# Tuning a nanobody against a RelE/ParE family toxin

The target was a toxin of the RelE/ParE family, from a type II toxin-antitoxin system; the sequence used may represent one domain of it.

Target sequence: MNWNIEYSKRANDFIEEHGIRERVRESIKNFILKITGLNINIDVKKLKGEWAGYYRIRKGKIRIILNPSIESKSIFVDVVDFRGNVYK

Starting nanobody sequence: QVQLVESGGGLVQPGGSLRLSCAASGFSFTGNYIRSMGWFRQAPGQGLEAVAAIQLKNGYTYYADSVKGRFTISRDNSKNTLYLQMNSLRAEDTAVYYCAASRSIRGYEADYADYWGQGTLVTVSS

Folding the sequences together gives this model.
């Protein structure tokens, strides 16, 4: 599957600063597998409001907010951070 | 190949109005590449300040507190042009104003701006 994955400048800088590129890639790969029909368990939420069309995924302390397009087989990663310290 | 060209700056008295334009080329306002656009400004000796931004898909807007109620961001998709209407201008609005375009919907943050215009000077002075 040839998906084009692009990152906002700030998301890319965060990834480099914390050395988490492979963990982020794996999370995005699993997201792609899920939205293309594989039955896998990932922590994902479809966002609303000003983030309509975006999804939030979490893996450990890593939060990723991204905008997929199945038609163009592309993903734009807008946010990567640790701010998803959710105690619930 | 994305290009942004600002115009409409000039000298104006306090309380006056100006409308800035930003002609965009290399992308469509109705496409999926550029997701937000905005205006930033830089006064002499100051850092860059976000003024206003708009999400191209849904029309959500951001305004700095210092300009709320005085400035209005808008666009014309058929002309591929972004606007900033500036009313009730004050001396502290004097700055070079930059148009910016972002692949992120967070185009109100300079770190998310991918493309910049050359700037247009606005001087508010008696």
């Amino acid at each position: 599957m040839n998906w084009n994955i692009e990152y906002s400048k700030r998301a890319n800088d965060f990834i480099e600063e914390h050395g988490i590129r492979e963990r982020v890639r794996e999370s995005i790969k699993n997201f792609i597998l899920k939205i293309t029909g594989l039955n896998i368990n990932i922590d994902v939420k479809k966002l609303k409001g000003e983030w309509a069309g975006y999804y939030r995924i979490r893996k450990g302390k890593i939060r990723i907010i991204l905008n997929p397009s199945i038609e163009s087989k592309s993903i734009f990663v807008d946010v990567v951070d640790f701010r998803g310290n959710v105690y619930k | 190949q994305v290009q942004l060209v600002e115009s409409g700056g000039g000298l104006v008295q306090p309380g006056g109005s100006l409308r800035l334009s930003c002609a965009a080329s290399g992308f469509s306002f109705t496409g999926n590449y550029i997701r937000s656009m905005g205006w930033f400004r830089q006064a002499p000796g100051q850092g860059l300040e976000a003024v206003a931004a708009i999400q191209l898909k849904n029309g959500y807007t951001y305004y700095a507190d210092s300009v709320k109620g005085r400035f209005t961001i808008s666009r014309d998709n058929s002309k591929n042009t972004l606007y900033l209407q500036m009313n009730s201008l004050r001396a502290e609005d004097t700055a070079v104003y930059y148009c910016a375009a972002s692949r992120s919907i967070r185009g109100y943050e300079a770190d998310y701006a991918d493309y910049w215009g050359q700037g247009t000077l606005v001087t508010v002075s008696s």

The site on the target combined strand residues (Glu6, Tyr7, Phe76, Asp78 and Val79), helix residues (Lys9 and Arg10) and loop residues (Ser8, Gly49, Glu50, Trp51 and Tyr54), setting aromatic rings among charges of both signs. The starting binder met it with Arg35 in CDR1, Tyr60 in CDR2 and a stretch of CDR3 between Arg103 and Tyr112. Numbering runs sequentially along each chain and follows no antibody scheme.

All structures and effects on binding were computed, so they are best read as plausible estimates and not as measurements. Each variant carried one mutation and was compared with the baseline, the best design up to that point.

## Variant 1: Arg103 to Phe

Binder Arg103 was changed to Phe, and the predicted hold on the target became far looser. This CDR3 arginine had formed a salt bridge with target Glu6 while lying against target Phe76. With Phe, the binder could not be placed reliably. A phenyl ring can pack but cannot pair with a carboxylate, so the lost charge was a likely cause.

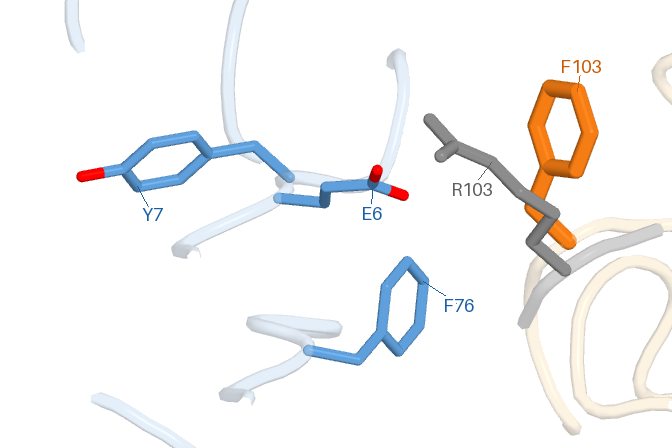
Binder Arg103 to Phe, with the old side chain in gray, the new one in orange and target Glu6, Tyr7 and Phe76 in blue. The close-ups each come from a single predicted structure, whose polar contacts are dashed; a bond that most other predictions lack is treated as absent in the text.

## Variant 2: Arg35 to Trp

Mutating binder Arg35 to Trp was computed to reduce affinity. In CDR1, Arg35 had hydrogen-bonded to target Asn67 and rested on target Phe76, whereas the variant gave no dependable binding arrangement. The rigid indole may have fitted poorly where a flexible, charged side chain had lain. The starting design remained the baseline.

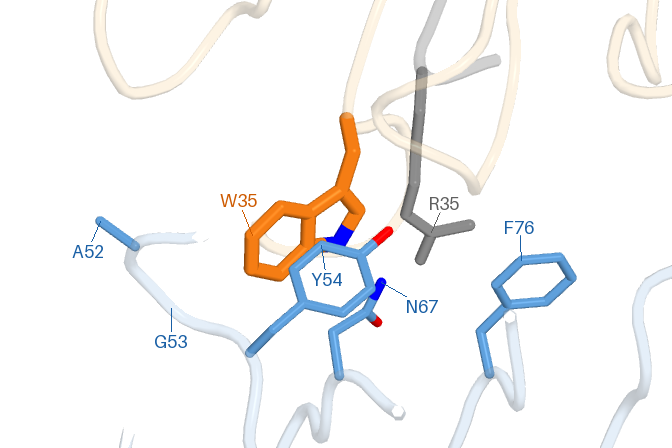
Binder Arg35 to Trp, shown with target Tyr54, Asn67 and Phe76.

## Variant 3: Ser104 to Tyr

With Ser104 mutated to Tyr, the binder was predicted to grip the target far worse. The serine in CDR3 had made a hydrogen bond to target Asp78, and after the mutation the modelled complex was uncertain. Tyrosine also has a hydroxyl, but carries it at the end of a large ring, probably too far out to take the serine's place.

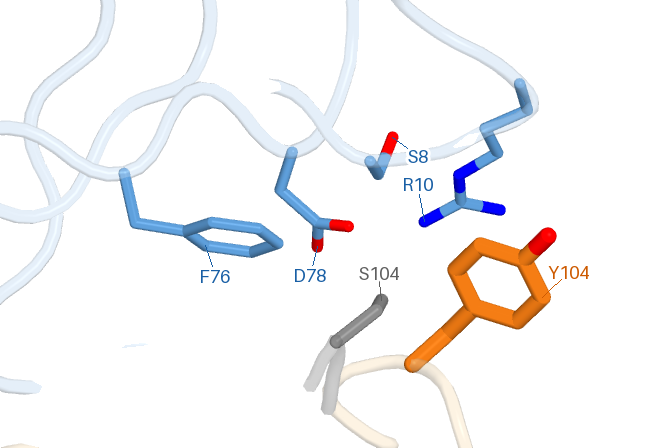
Binder Ser104 to Tyr, shown with target Ser8, Arg10, Phe76 and Asp78.

## Variant 4: Asn58 to Gly

Changing binder Asn58 to Gly left the modelled interaction essentially undisturbed. This CDR2 asparagine had only grazed target Gly49 and Glu50, and glycine made no consistent contact. The side chain apparently contributed little, and the mutation was not kept.

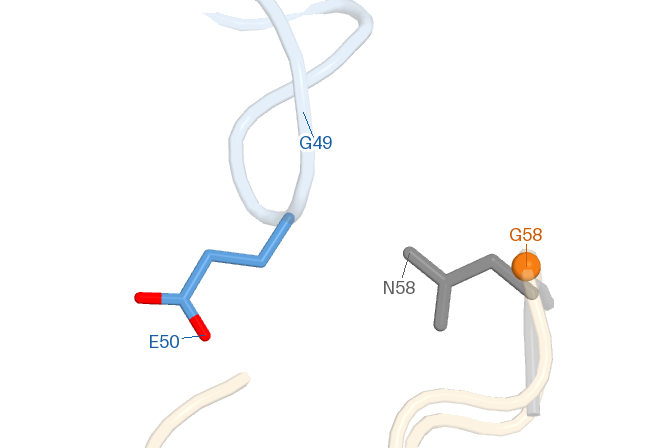
Binder Asn58 to Gly, shown with target Gly49 and Glu50.

## Variant 5: Ile105 to Leu

When binder Ile105 was mutated to Leu, predicted binding improved. Both side chains sat against target Trp51 and Tyr54, and in both designs the backbone hydrogen-bonded to target Asp78. Leucine branches one carbon farther from the backbone than isoleucine, a shape that may have suited the aromatic pair better.

Elsewhere in CDR3, binder Arg106 no longer lay near the like charge of target Arg10, and binder Glu109 lost its salt bridge to that same residue. A repulsion and an attraction thus vanished together, with an unclear net effect. The Leu105 variant became the baseline.

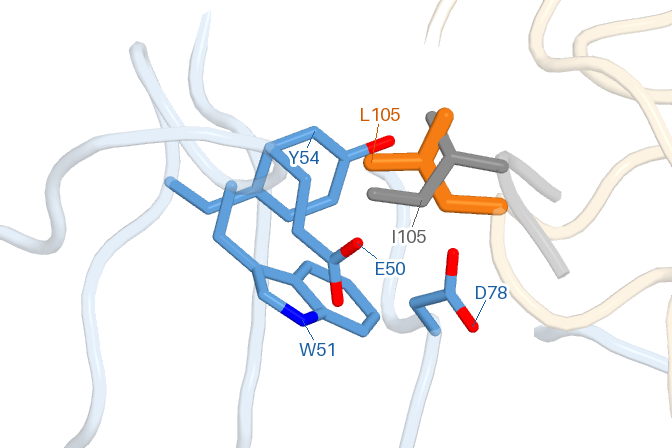
Binder Ile105 to Leu, shown with target Glu50, Trp51, Tyr54 and Asp78.

## Variant 6: Arg35 to Leu

Binder Arg35 was changed to Leu, and the computed hold on the target was much looser. In the current baseline, the arginine's contact was with the ring of target Phe76; with leucine, no trustworthy placement emerged. Hydrophobicity alone seemed insufficient here, perhaps because leucine lacks the reach and charge of arginine.

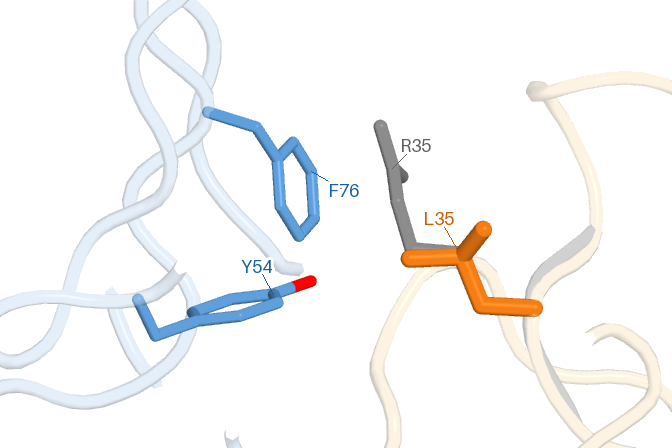
Binder Arg35 to Leu, laid onto the earlier design's pose, with target Tyr54 and Phe76.

## Variant 7: Arg106 to Leu

Mutating binder Arg106 to Leu was predicted to be roughly neutral for affinity. Leucine leaned on target Trp51, as arginine had. This suggested that the contact relied on the hydrocarbon part of the side chain and had little need of its charge. The baseline kept Arg106.

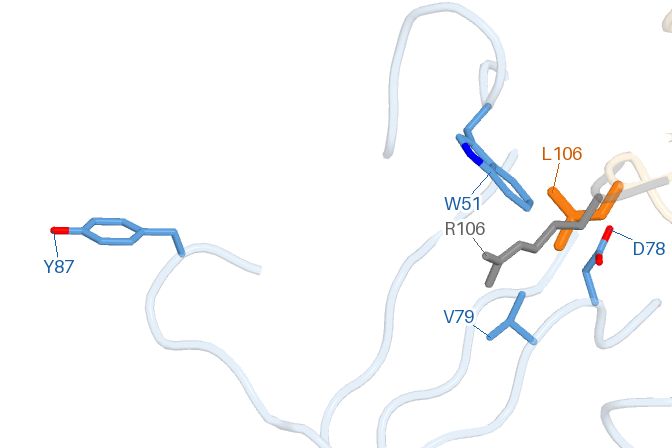
Binder Arg106 to Leu, shown with target Trp51, Asp78, Val79 and Tyr87.

## Variant 8: Arg35 to Tyr

With Arg35 mutated to Tyr, the binder was expected to grip the target far worse. The arginine's contact with target Phe76 gave way to a poorly defined complex. Trp, Leu and Tyr had now all fallen short at this position. None carries a positive charge, so an attraction between the guanidinium group and the aromatic ring was one plausible explanation.

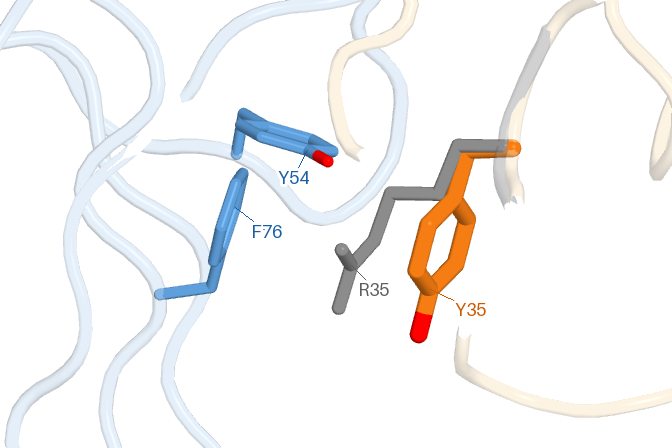
Binder Arg35 to Tyr, laid onto the earlier design's pose, with target Tyr54 and Phe76.

## Variant 9: Tyr60 to Asn

Changing binder Tyr60 to Asn severely undermined the modelled interaction. The CDR2 tyrosine had covered target Gly49 and Glu50, and without it the binder's position was uncertain. Glycine leaves a loop's backbone accessible to a flat ring, and the small, polar asparagine probably could not supply a comparable surface.

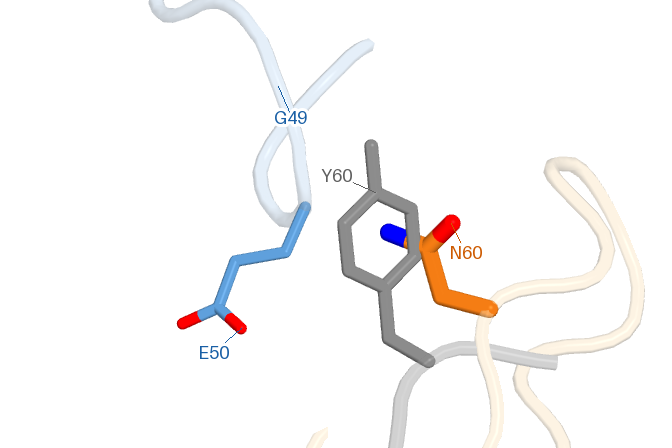
Binder Tyr60 to Asn, shown with target Gly49 and Glu50.

## Variant 10: Leu105 to Trp

When binder Leu105 was mutated to Trp, predicted binding weakened sharply. Leucine had nestled against target Trp51 and Tyr54, with its backbone bonded to target Asp78, but the variant could not be docked with confidence. The indole was probably too bulky for a space that accepted both Leu and Ile.

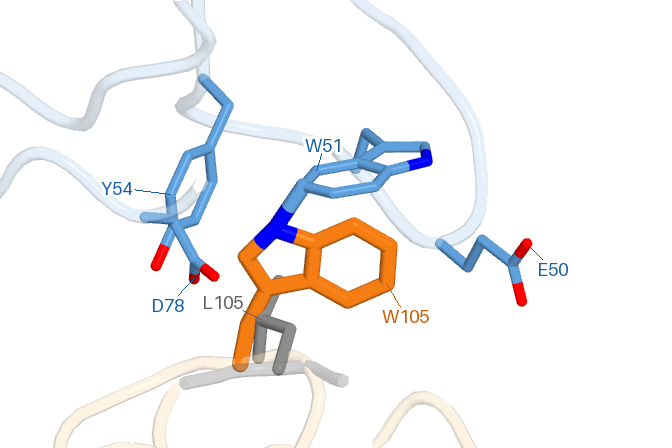
Binder Leu105 to Trp, shown with target Glu50, Trp51, Tyr54 and Asp78.

## Variant 11: Tyr60 to Arg

Binder Tyr60 was changed to Arg, and the predicted hold became far looser. Arginine might in principle have paired with target Glu50, yet no reliable complex replaced the one in which tyrosine lay across target Gly49 and Glu50. This loop appeared to reward a packing surface more than a complementary charge.

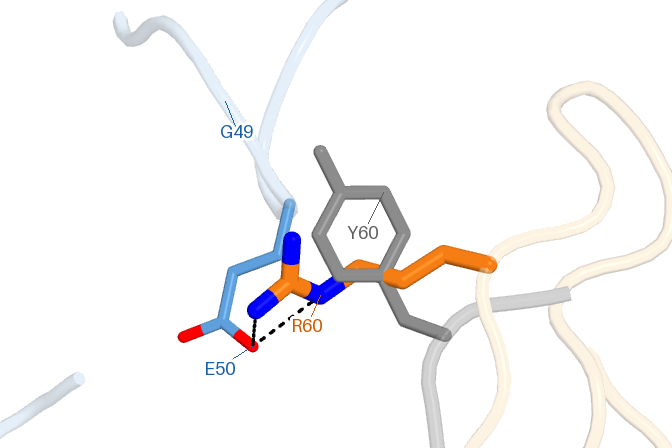
Binder Tyr60 to Arg, shown with target Gly49 and Glu50.

## Variant 12: Tyr108 to Arg

Mutating binder Tyr108 to Arg had little effect on computed affinity. Although the position lay within CDR3, neither side chain kept in contact with the target, which probably explained why so large a chemical change was tolerated. It was not carried forward.

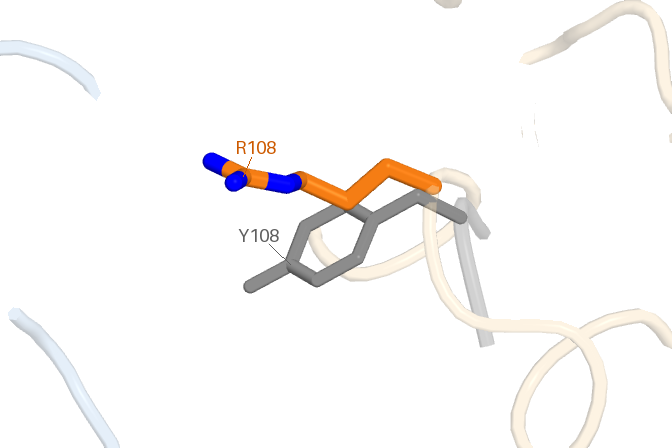
Binder Tyr108 to Arg, with no target residue close enough to be drawn.

## Variant 13: Ala113 to Ile

With Ala113 mutated to Ile, the binder was predicted to grip the target better. Both residues merely brushed target Lys9, so the contacts did not explain the gain. The larger, branched side chain might have steadied CDR3, but this was conjecture. Ile113 joined Leu105 in the baseline.

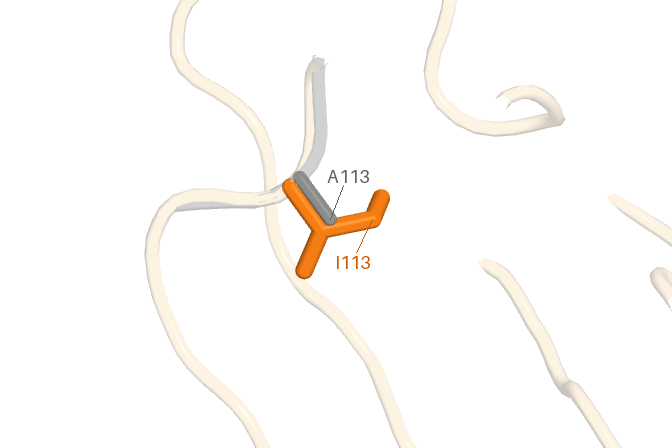
Binder Ala113 to Ile, with no target residue near enough to be shown.

## Variant 14: Arg103 to Phe

Changing binder Arg103 to Phe, now alongside Leu105 and Ile113, again greatly undermined the modelled interaction. Arginine had still bridged to target Glu6 and pressed on target Phe76, and phenylalanine again left the binding mode unresolved. The gains elsewhere in CDR3 had apparently not made this arginine dispensable.

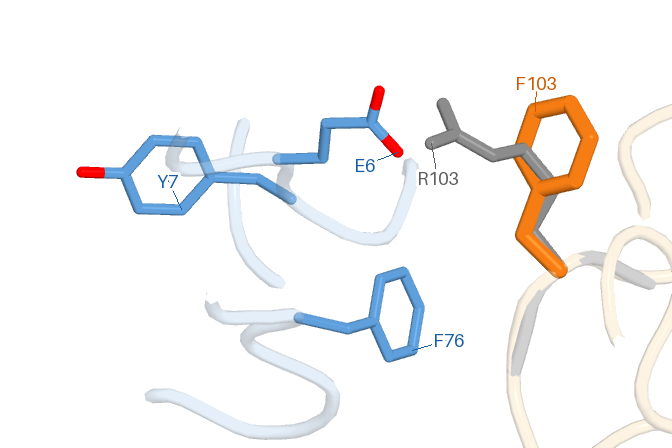
Binder Arg103 to Phe, shown with target Glu6, Tyr7 and Phe76.

## Variant 15: Tyr60 to Leu

When binder Tyr60 was mutated to Leu, predicted binding weakened. Leucine still met target Glu50 but lost the contact with target Gly49. The penalty was milder than those seen earlier for Asn and Arg, consistent with a nonpolar side chain replacing part of the ring's surface. Tyr60 was retained.

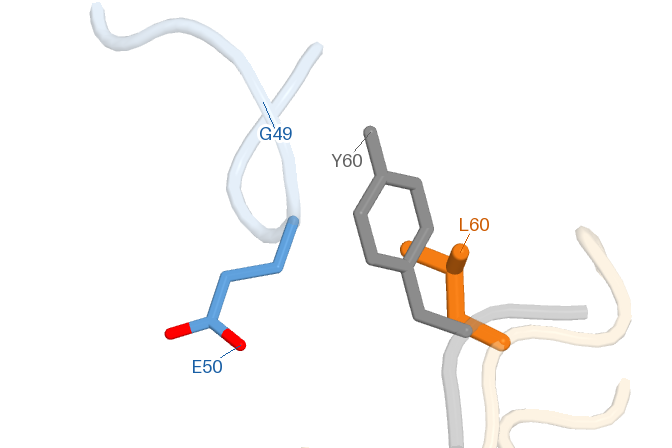
Binder Tyr60 to Leu, shown with target Gly49 and Glu50.

## Variant 16: Glu109 to Arg

Binder Glu109 was changed to Arg, and the computed hold on the target tightened. In the baseline, this CDR3 glutamate had no lasting contact with the target. The new arginine lay near target Arg10, which by itself should be repulsive, but binder Asp111 gained a salt bridge to that same residue.

The charge reversal may have shifted the loop so that Asp111 could engage, with a benefit that outweighed the repulsion. Arg109 was carried into the baseline.

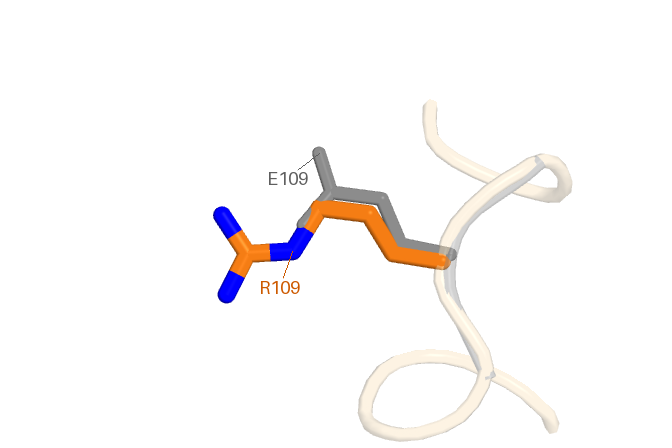
Binder Glu109 to Arg, with no target residue close enough to be drawn.

## Variant 17: Leu105 to Ile

Mutating binder Leu105 back to Ile was predicted to reduce affinity. The contacts with target Trp51 and Tyr54 persisted, as did the backbone hydrogen bond to target Asp78, so no lost partner accounted for the difference. Leucine had now been preferred in two backgrounds, supporting a subtle advantage of shape, and it stayed in the baseline.

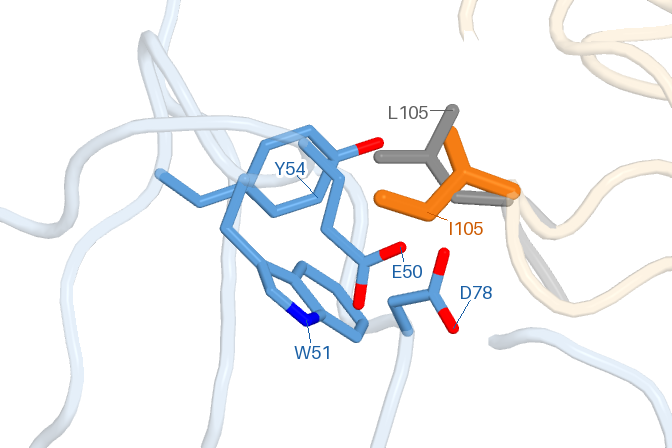
Binder Leu105 to Ile, shown with target Glu50, Trp51, Tyr54 and Asp78.

## The resulting design

The best design combined three mutations, all in CDR3: Ile105 to Leu, Glu109 to Arg and Ala113 to Ile. It was predicted to bind far better than the starting nanobody, and its interface was modelled with confidence.

Final nanobody sequence: QVQLVESGGGLVQPGGSLRLSCAASGFSFTGNYIRSMGWFRQAPGQGLEAVAAIQLKNGYTYYADSVKGRFTISRDNSKNTLYLQMNSLRAEDTAVYYCAASRSLRGYRADYIDYWGQGTLVTVSS

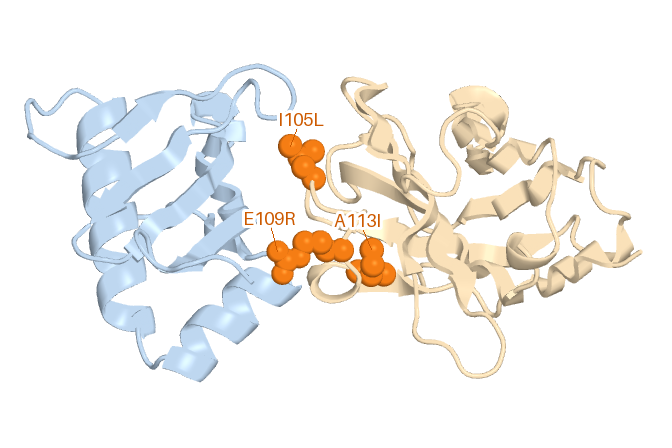
The whole final complex, with the target in pale blue, the binder in pale orange and the side chains that differ from the start as orange spheres.

## What this target wants from a binder

The predictions favored an interface built on binder positions 103 to 105, supported by positions 35 and 60. At 103 they favored an arginine that paired with target Glu6 and lay on target Phe76, and at 104 a small hydrogen-bonding serine facing target Asp78. Position 105 called for a medium-sized aliphatic side chain against target Trp51 and Tyr54, with Leu ahead of Ile. Position 35 did best with a long, cationic arginine on target Phe76, and position 60 with a tyrosine spanning target Gly49 and Glu50.

Other positions allowed more freedom. Binder positions 58, 106 and 108 each tolerated the one replacement tried, and Ile was favored over Ala at 113 for reasons the contacts did not reveal. Around target Arg10, the preferred design had binder Asp111 supplying a salt bridge, Tyr112 supplying packing, and Arg in place of Glu at 109, although positions 111 and 112 were never themselves mutated.

The predictions argued against exchanging binder Arg35 or Arg103 for uncharged hydrophobic or aromatic residues, placing large rings at 104 or 105, and giving up the ring at 60. At these core positions, the only mutation they favored kept the side chain's size and chemistry and adjusted its shape.